Changing a minibinder against a Corynebacterium cupin protein

The target, a cupin domain-containing protein from Corynebacterium or possibly one domain of it: MDTNSPDTFGAPQRSAGTFTLFDAASAAPEPRPERPAPSAARYLEGDGANLILFTFAPGQRLLEHKAAHPITLQCIEGELLLQCQGETHLLRPGMVAHLTELLPHAVTCEESSSGAKLLLTMLTGERHQ

The starting minibinder, 81 residues long: GKEWLDEMKKRVILETDENEYDFDMEAKVDENDNVDVELEPRPGTKASEEIIEKVKKYLEEMGGDALNVLLEEAYFIFEEQ

In silico complex, binder last:
Amino acid sequence: MDTNSPDTFGAPQRSAGTFTLFDAASAAPEPRPERPAPSAARYLEGDGANLILFTFAPGQRLLEHKAAHPITLQCIEGELLLQCQGETHLLRPGMVAHLTELLPHAVTCEESSSGAKLLLTMLTGERHQ
Amino acid sequence: GKEWLDEMKKRVILETDENEYDFDMEAKVDENDNVDVELEPRPGTKASEEIIEKVKKYLEEMGGDALNVLLEEAYFIFEEQ
Repeated sequence: MDTNSPDTFGAPQRSAGTFTLFDAASAAPEPRPERPAPSAARYLEGDGANLILFTFAPGQRLLEHKAAHPITLQCIEGELLLQCQGETHLLRPGMVAHLTELLPHAVTCEESSSGAKLLLTMLTGERHQ
Repeated sequence: GKEWLDEMKKRVILETDENEYDFDMEAKVDENDNVDVELEPRPGTKASEEIIEKVKKYLEEMGGDALNVLLEEAYFIFEEQ
């Protein structure tokens, strides 16, 4: 059984790395209330993760789907309903949902709400260098 | 005629209780966010014209931005009628 050690990691990494800092609420796209789905923007294709922002107008939904990678879902502003495994969960700012890959889920912004913003972090696990 | 502002070509996989559909999709998005989708079943996929039309409408209703973001890494779950 292999264990992690300096010998199993190979030579030290020489990457300078990258750093990105942003305000998710400010970076979220303009709402598009005239259609059934939220607006979306891919904010960052990073090493190990993709960051995607959705802006929901009242009544909009991301219909049931599943991602090819594990994800986290965080409501940045407002509130959303997350349907997963036959249950409905209220997702408020500060709560974090983690879903393993291929787990079906849907996200709904209720008609009675004022709208919402969602940050999706897709855990791709990519390494550069 | 319409002016198309963006085009995308993506592979789209949709699942139902009974089937998995695998399409080559070509989508065009105009200045008003109207989306026009064309679907071609990939080898091994059999889809009726009715199913193709339902999938087209489903994808067109998402809007171009959501399509672009979700199609690279998501599988859609679709209900046949």

The site includes the target's loop and strand from Arg32 to Arg42, its stretch from Leu62 to Ala68, and hydrophobic residues such as Ile52 and Phe54. The starting binder meets it with two helices and a strand that pairs with the target's backbone. Every structure and binding outcome here is computed, and none is measured.

1. If M62R and N68Q are introduced, the predicted verdict is no change in binding. Binder Arg62 makes a backbone hydrogen bond to target Arg35, which methionine only brushed, while binder Gln68 gives up a faint contact with target Arg42. Binder Val69 also loses some packing, so gains and losses may cancel. The starting design remains the running best.

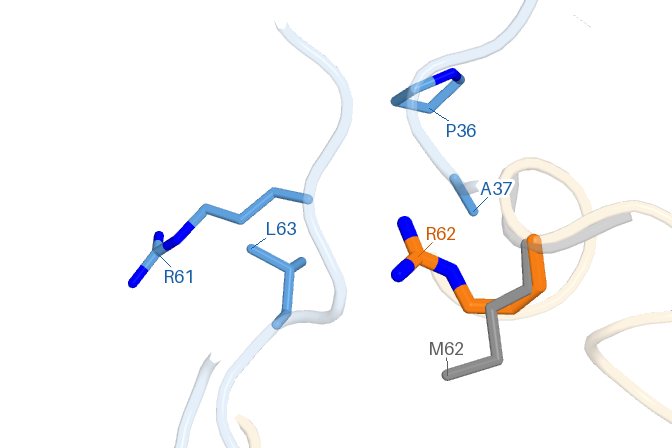
M62R, with the old side chain in gray, the new one in orange, and target Pro36, Ala37, Arg61 and Leu63 in blue. Throughout, dashed lines are the polar contacts of just the one model drawn; the text counts only contacts that most of the models share.

2. E15D with Y58W is a probable wash in the model. The shorter acid at binder position 15 still forms a salt bridge with target Lys66, and tryptophan rests against target Leu63 as tyrosine did. Both changes conserve the local chemistry, and neither is kept.

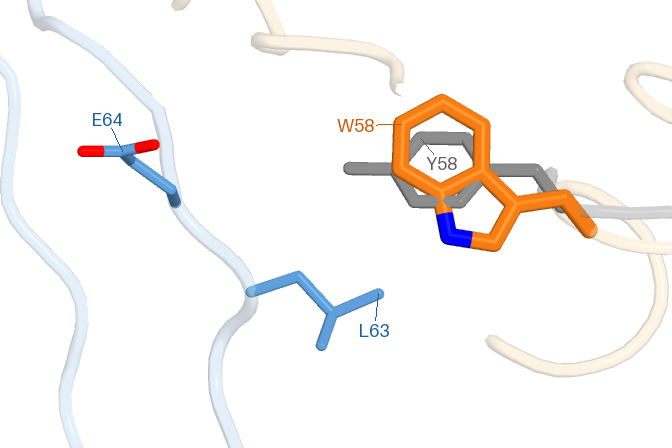
Y58W beside target Leu63 and Glu64.

3. V35A, E61F and A66T, compared with the running best, produce much tighter predicted binding. Binder Glu61 lay against target Pro36 alone; phenylalanine also covers target Ala37 and Leu63, a nonpolar patch suited to a ring, and its backbone bonds to target Arg35. Binder Thr66 adds a hydrogen bond to the backbone of target Pro38, while position 35 stays off the interface. Credit cannot be divided here, and all three changes carry forward.

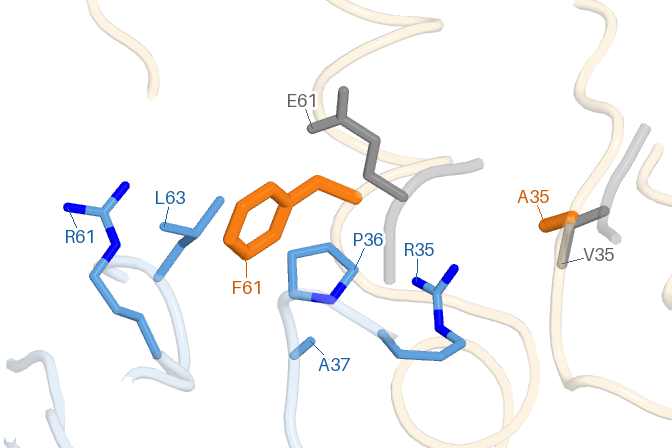
E61F and V35A, with target Arg35, Pro36, Ala37, Arg61 and Leu63.

4. D65R with A74S is a large predicted loss for binding. Binder Asp65 paired with target Arg32 and lay against target Ala40. Arginine forfeits the salt bridge and brings positive charge to an arginine-rich surface, a plausible cause. Binder Ser74, like alanine, only skims the target.

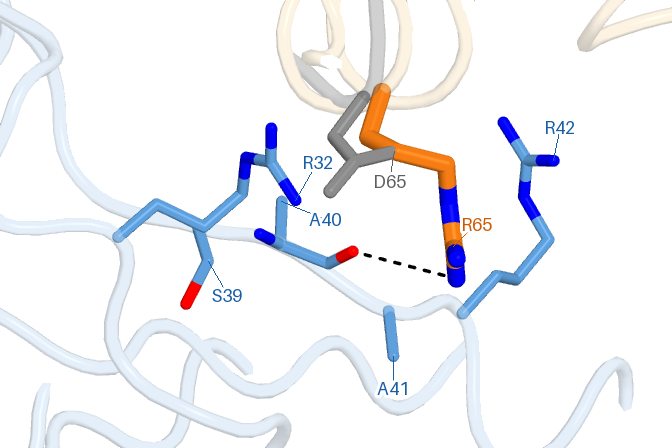
D65R near target Arg32, Ser39, Ala40 and Arg42.

5. If E60D and A74H are introduced, the computed verdict is severe impairment. Binder Asp60 loses the backbone hydrogen bond that glutamate made to target Arg35. Binder His74 presses against target His65, Ala67 and Met122, where alanine hardly reached. Its bulk may displace the binder, since binder Asn34 and Phe61 also let go of target Arg35.

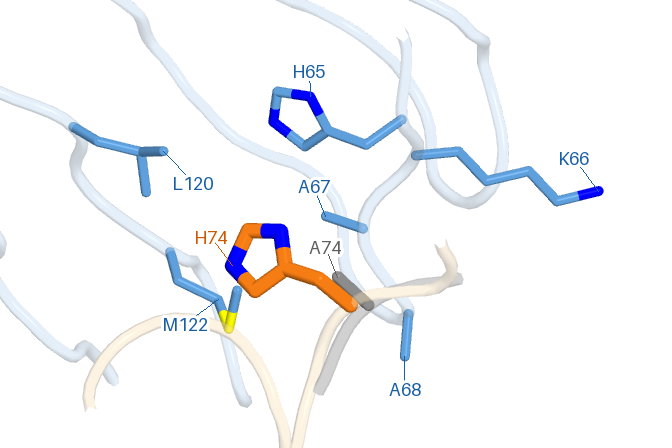
A74H among target His65, Ala67 and Met122.

6. F61D, T66I and I77P bring a probable major impairment in the model. Binder Asp61 abandons the nonpolar patch, and binder Ile66 touches target Pro38 but has no hydroxyl to bond with it. Proline, lacking an amide hydrogen, loses the backbone pairing between binder position 77 and target Glu64. Any of these could contribute.

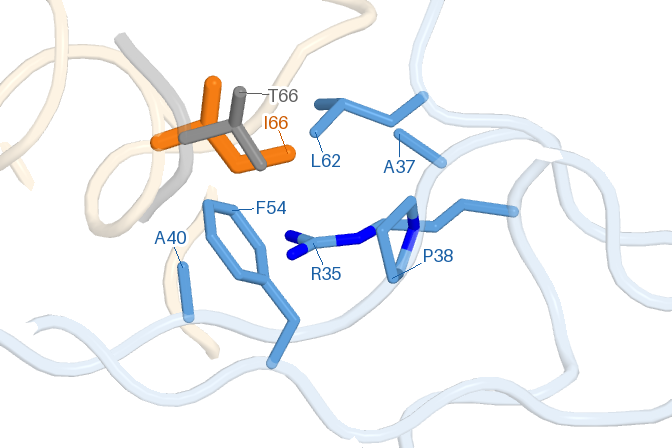
T66I with target Arg35, Pro38, Ala40 and Phe54.

7. V69D and E73V produce far looser predicted binding than the running best, and the model cannot place this mutant reliably. Binder Val69 nestled among target Ala40, Ala41, Arg42, Ile52 and Phe54, a largely nonpolar setting where a charge is probably costly. Valine at binder position 73 also cannot reproduce glutamate's hydrogen bond to target Asn50.

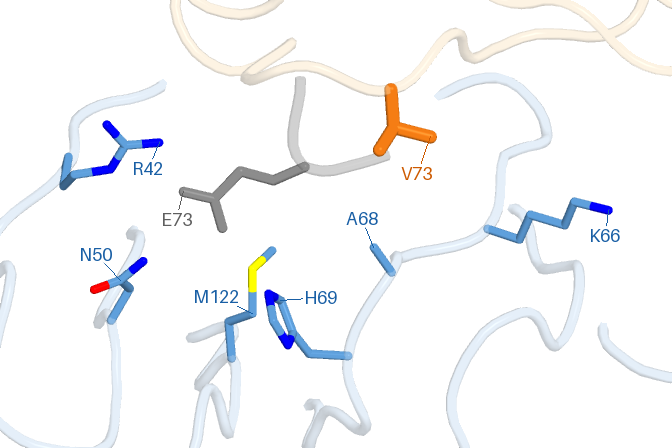
E73V, laid onto the earlier design's pose, near target Arg42, Asn50, Ala68 and Met122.

8. Y58I with E60D and A74H is a heavy predicted loss. Binder Tyr58 leaned on target Leu63 and bonded to the backbone of target Glu64; isoleucine only grazes the leucine. The other two changes behave as in mutant 5, where they already fare badly, so the cost of Y58I itself is unclear.

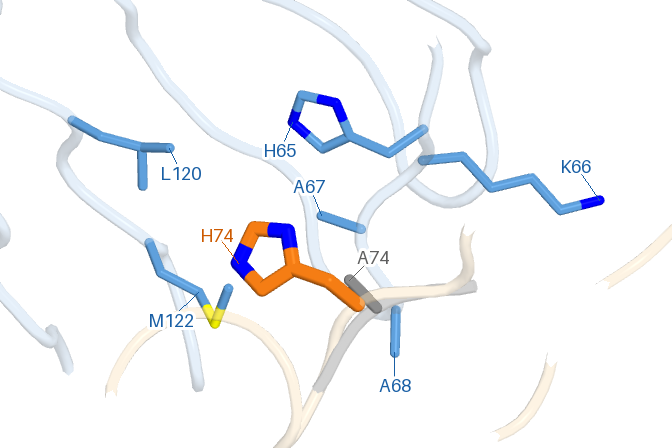
A74H alongside target His65, Lys66, Ala67 and Met122.

9. If E15R, N68L and F76W are introduced, the predicted verdict is strong impairment. Binder Arg15 replaces the salt bridge to target Lys66 with a like charge. Binder Leu68 remains marginal to target Arg42, and Trp76 keeps phenylalanine's contact with target His65, which makes the charge reversal the likeliest explanation.

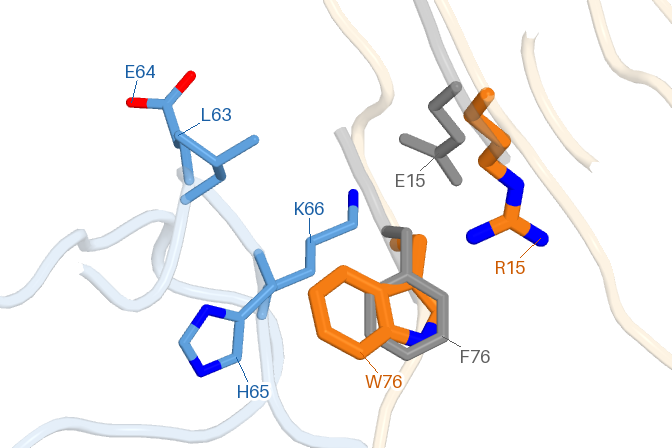
F76W and E15R, with target Leu63, Glu64, His65 and Lys66.

10. F61V alone is a probable impairment in the model. Valine retains target Pro36 but reaches neither Ala37 nor Leu63, and binder residues 33, 34, 60 and 61 lose their bonds to target Arg35. New bonds from binder Asp65 do not compensate. This single change suggests that position 61 needs size as well as hydrophobicity.

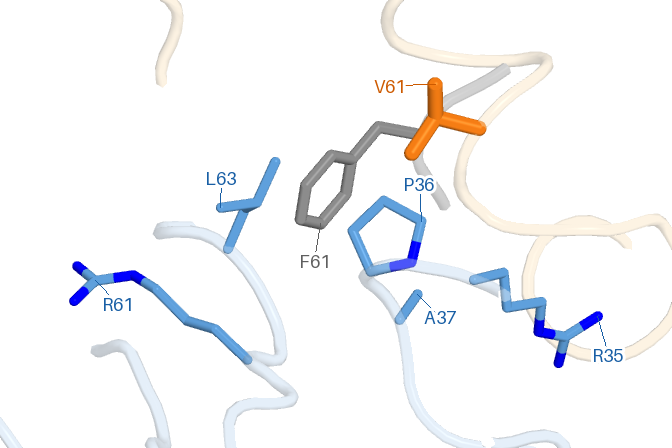
F61V facing target Arg35, Pro36, Ala37 and Leu63.

11. E31Y and I77K, compared with the running best, produce looser predicted binding. Binder position 31 stays peripheral to target Arg32. Binder Lys77 preserves the backbone pairing with target Glu64 but sheds isoleucine's contacts with target His65, Lys66 and Pro104, suggesting that the side chain matters too.

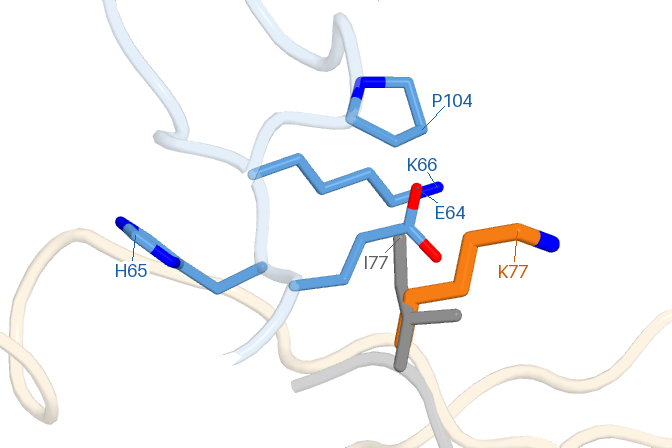
I77K with target Glu64, His65, Lys66 and Pro104.

12. E15T with F61E is a computed loss for binding. Neutral Thr15 in the binder no longer engages target Lys66, and binder Glu61 falls back to target Pro36 alone. The bonds around target Arg35 rearrange as they do with valine, again pointing to a role for the ring.

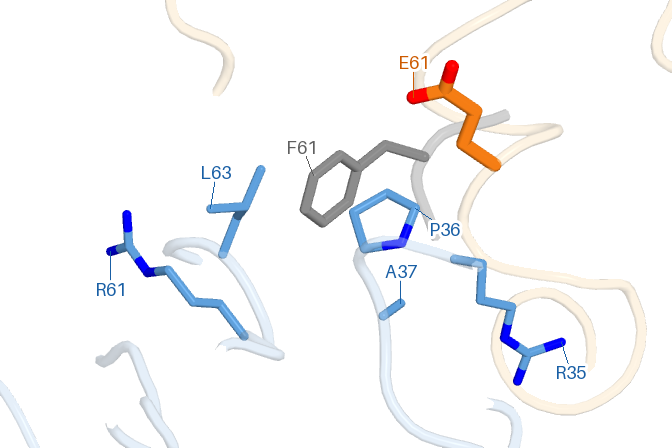
F61E opposite target Arg35, Pro36, Ala37 and Leu63.

13. If N68F and L70N are introduced, the predicted verdict is steep impairment. Binder Phe68 finds no lasting partner. Binder Leu70 sat against target His65, whereas polar asparagine only skims it and target Phe54 and Leu62. Binder Val69 loses target Phe54 too, so the hydrophobic center may be loosening.

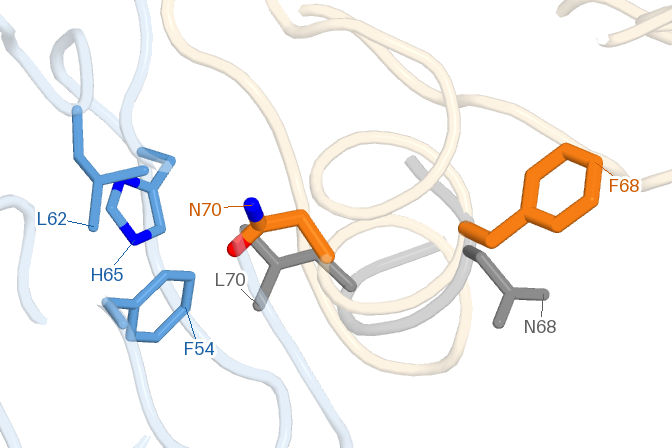
L70N and N68F, with target Phe54, Leu62 and His65.

14. L14F with T45V is a probable improvement in the model. Neither binder position holds a contact with the target, before or after. Binder Glu73 no longer sits close to the like charge of target Glu45, but the contacts offer no direct explanation. Both changes join the running best.

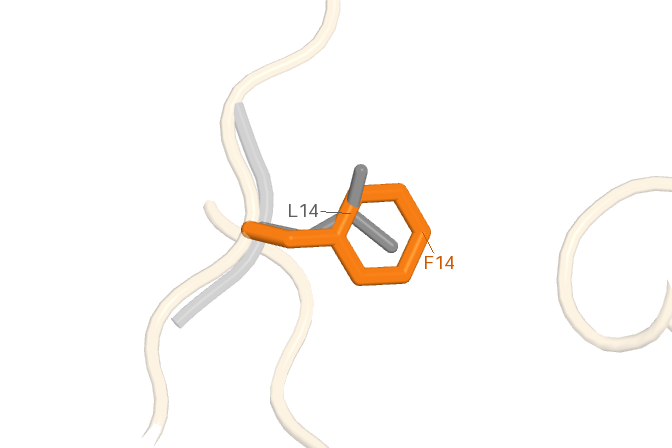
L14F, with no target residue close enough to draw.

15. F61E, E73S and Y75F produce looser predicted binding than the running best. Binder Glu61 again keeps only target Pro36. Binder Ser73 retains its backbone pairing with target Ala68 but loses the bond to target Asn50. Binder Phe75 preserves tyrosine's contacts with target Lys66 and Leu102, making the missing hydroxyl the least likely cause.

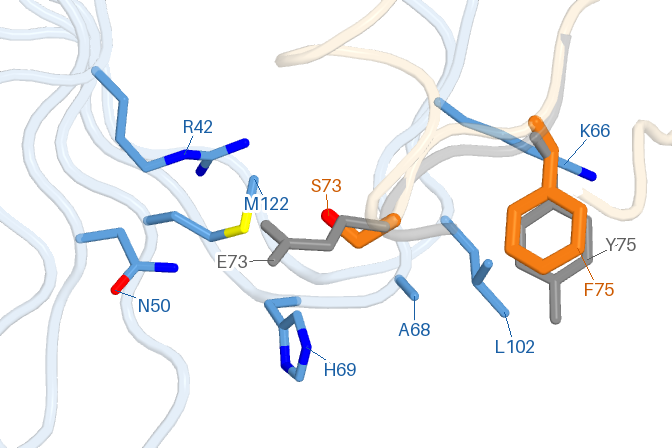
E73S and Y75F, with target Asn50, Lys66, Ala68, Leu102 and Met122.

16. D36K with F78L is a predicted gain for binding. Both positions lie in binder strands and make no persistent contact with the target, so the interface does not explain the result. An effect on the binder's own fold or charge is possible. Both changes are kept.

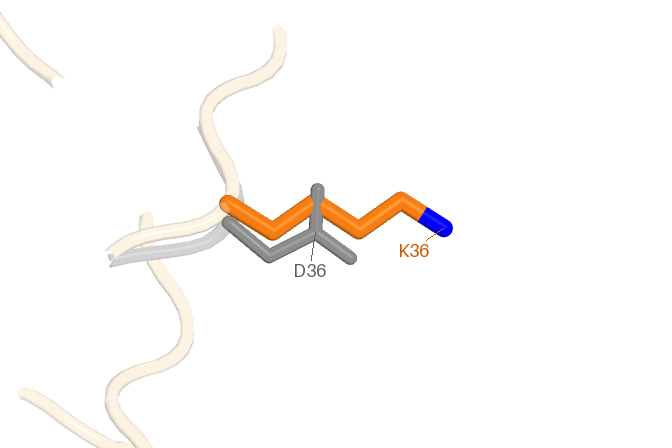
D36K, with no target residue within drawing range.

17. If E15I and E40K are introduced, the computed verdict is severe impairment. Binder Ile15 cannot form glutamate's salt bridge and only brushes target Lys66. Binder position 40 stays off the target, leaving the lost charge pair as the visible suspect.

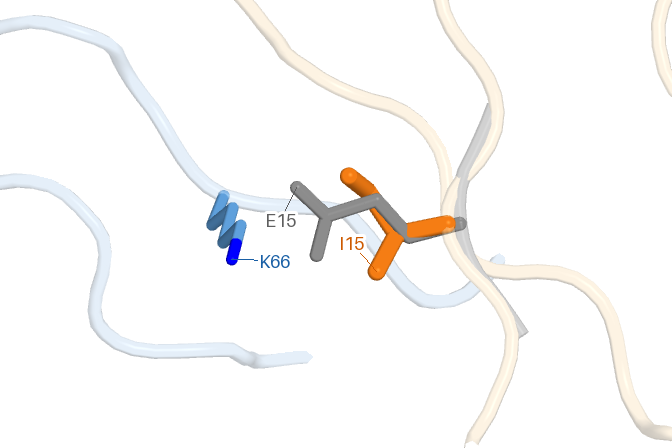
E15I next to target Lys66.

18. E15I with M25L is a probable major impairment in the model. Binder position 25 does not engage the target, while the bridge to target Lys66 disappears again, along with several hydrogen bonds to target Arg35. Two poor results sharing E15I strengthen the case for an acid here, though neither isolates it.

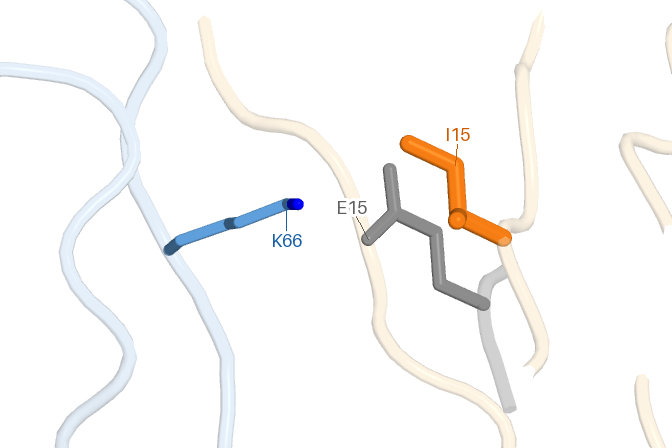
E15I and target Lys66.

19. V55A, compared with the running best, produces tighter predicted binding. Neither valine nor alanine at this position in the binder's first helix holds on to the target, so the contacts give no reason. Alanine generally suits helices better than valine, which might help. The change is kept.

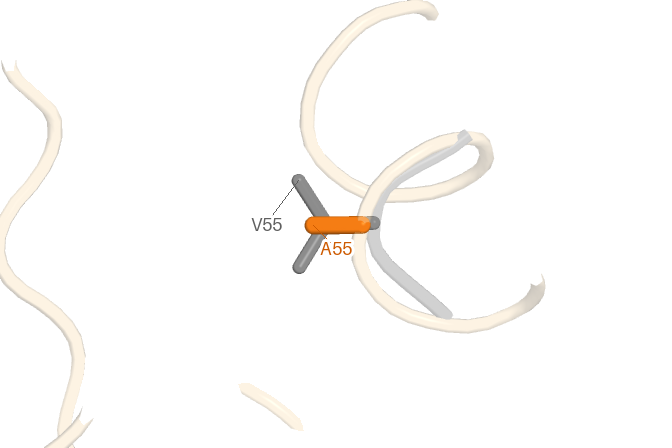
V55A, with no target residue near enough to show.

Mutant 19 is the best design overall, predicted to bind far better than the start and with a confidently modelled interface. It carries L14F, V35A, D36K, T45V, V55A, E61F, A66T and F78L.

Its sequence: GKEWLDEMKKRVIFETDENEYDFDMEAKVDENDNAKVELEPRPGVKASEEIIEKAKKYLEFMGGDTLNVLLEEAYFILEEQ

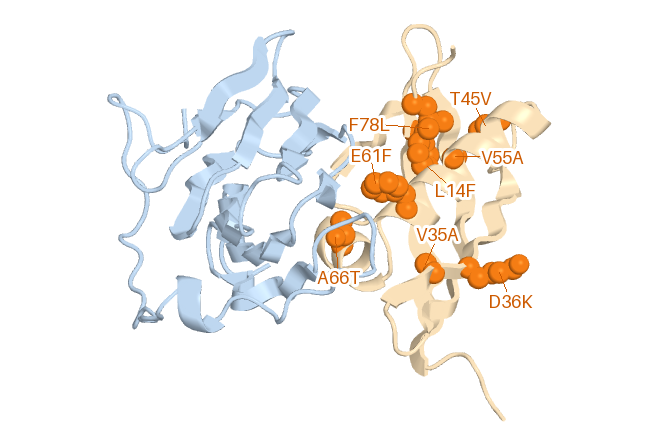
The whole final complex, with the target pale blue, the binder pale orange and side chains that differ from the start as orange spheres.

For this target, the predictions favor a large hydrophobic ring at binder position 61, spanning target Pro36, Ala37 and Leu63. This has the clearest support, from a single change; the other preferences are inferred from combinations. They include acids at binder positions 15 and 65, facing target Lys66 and Arg32, and nonpolar side chains at 69 and 70, against target Ile52, Phe54 and His65. The favored binder also has an aromatic residue at 58, threonine at 66 to bond with target Pro38, and glutamate at 73 to reach target Asn50. Its strand pairs with the backbone of target Glu64 and Lys66, with an aromatic residue at 75 and isoleucine at 77.

The predictions disfavor removing or reversing those acids, shrinking the ring at 61, putting polar groups at 69 or 70, and placing proline or lysine at 77. Histidine at 74 together with aspartate at 60 also fares poorly. Positions away from the interface are worth exploring, since several predicted gains arise there without any new contact.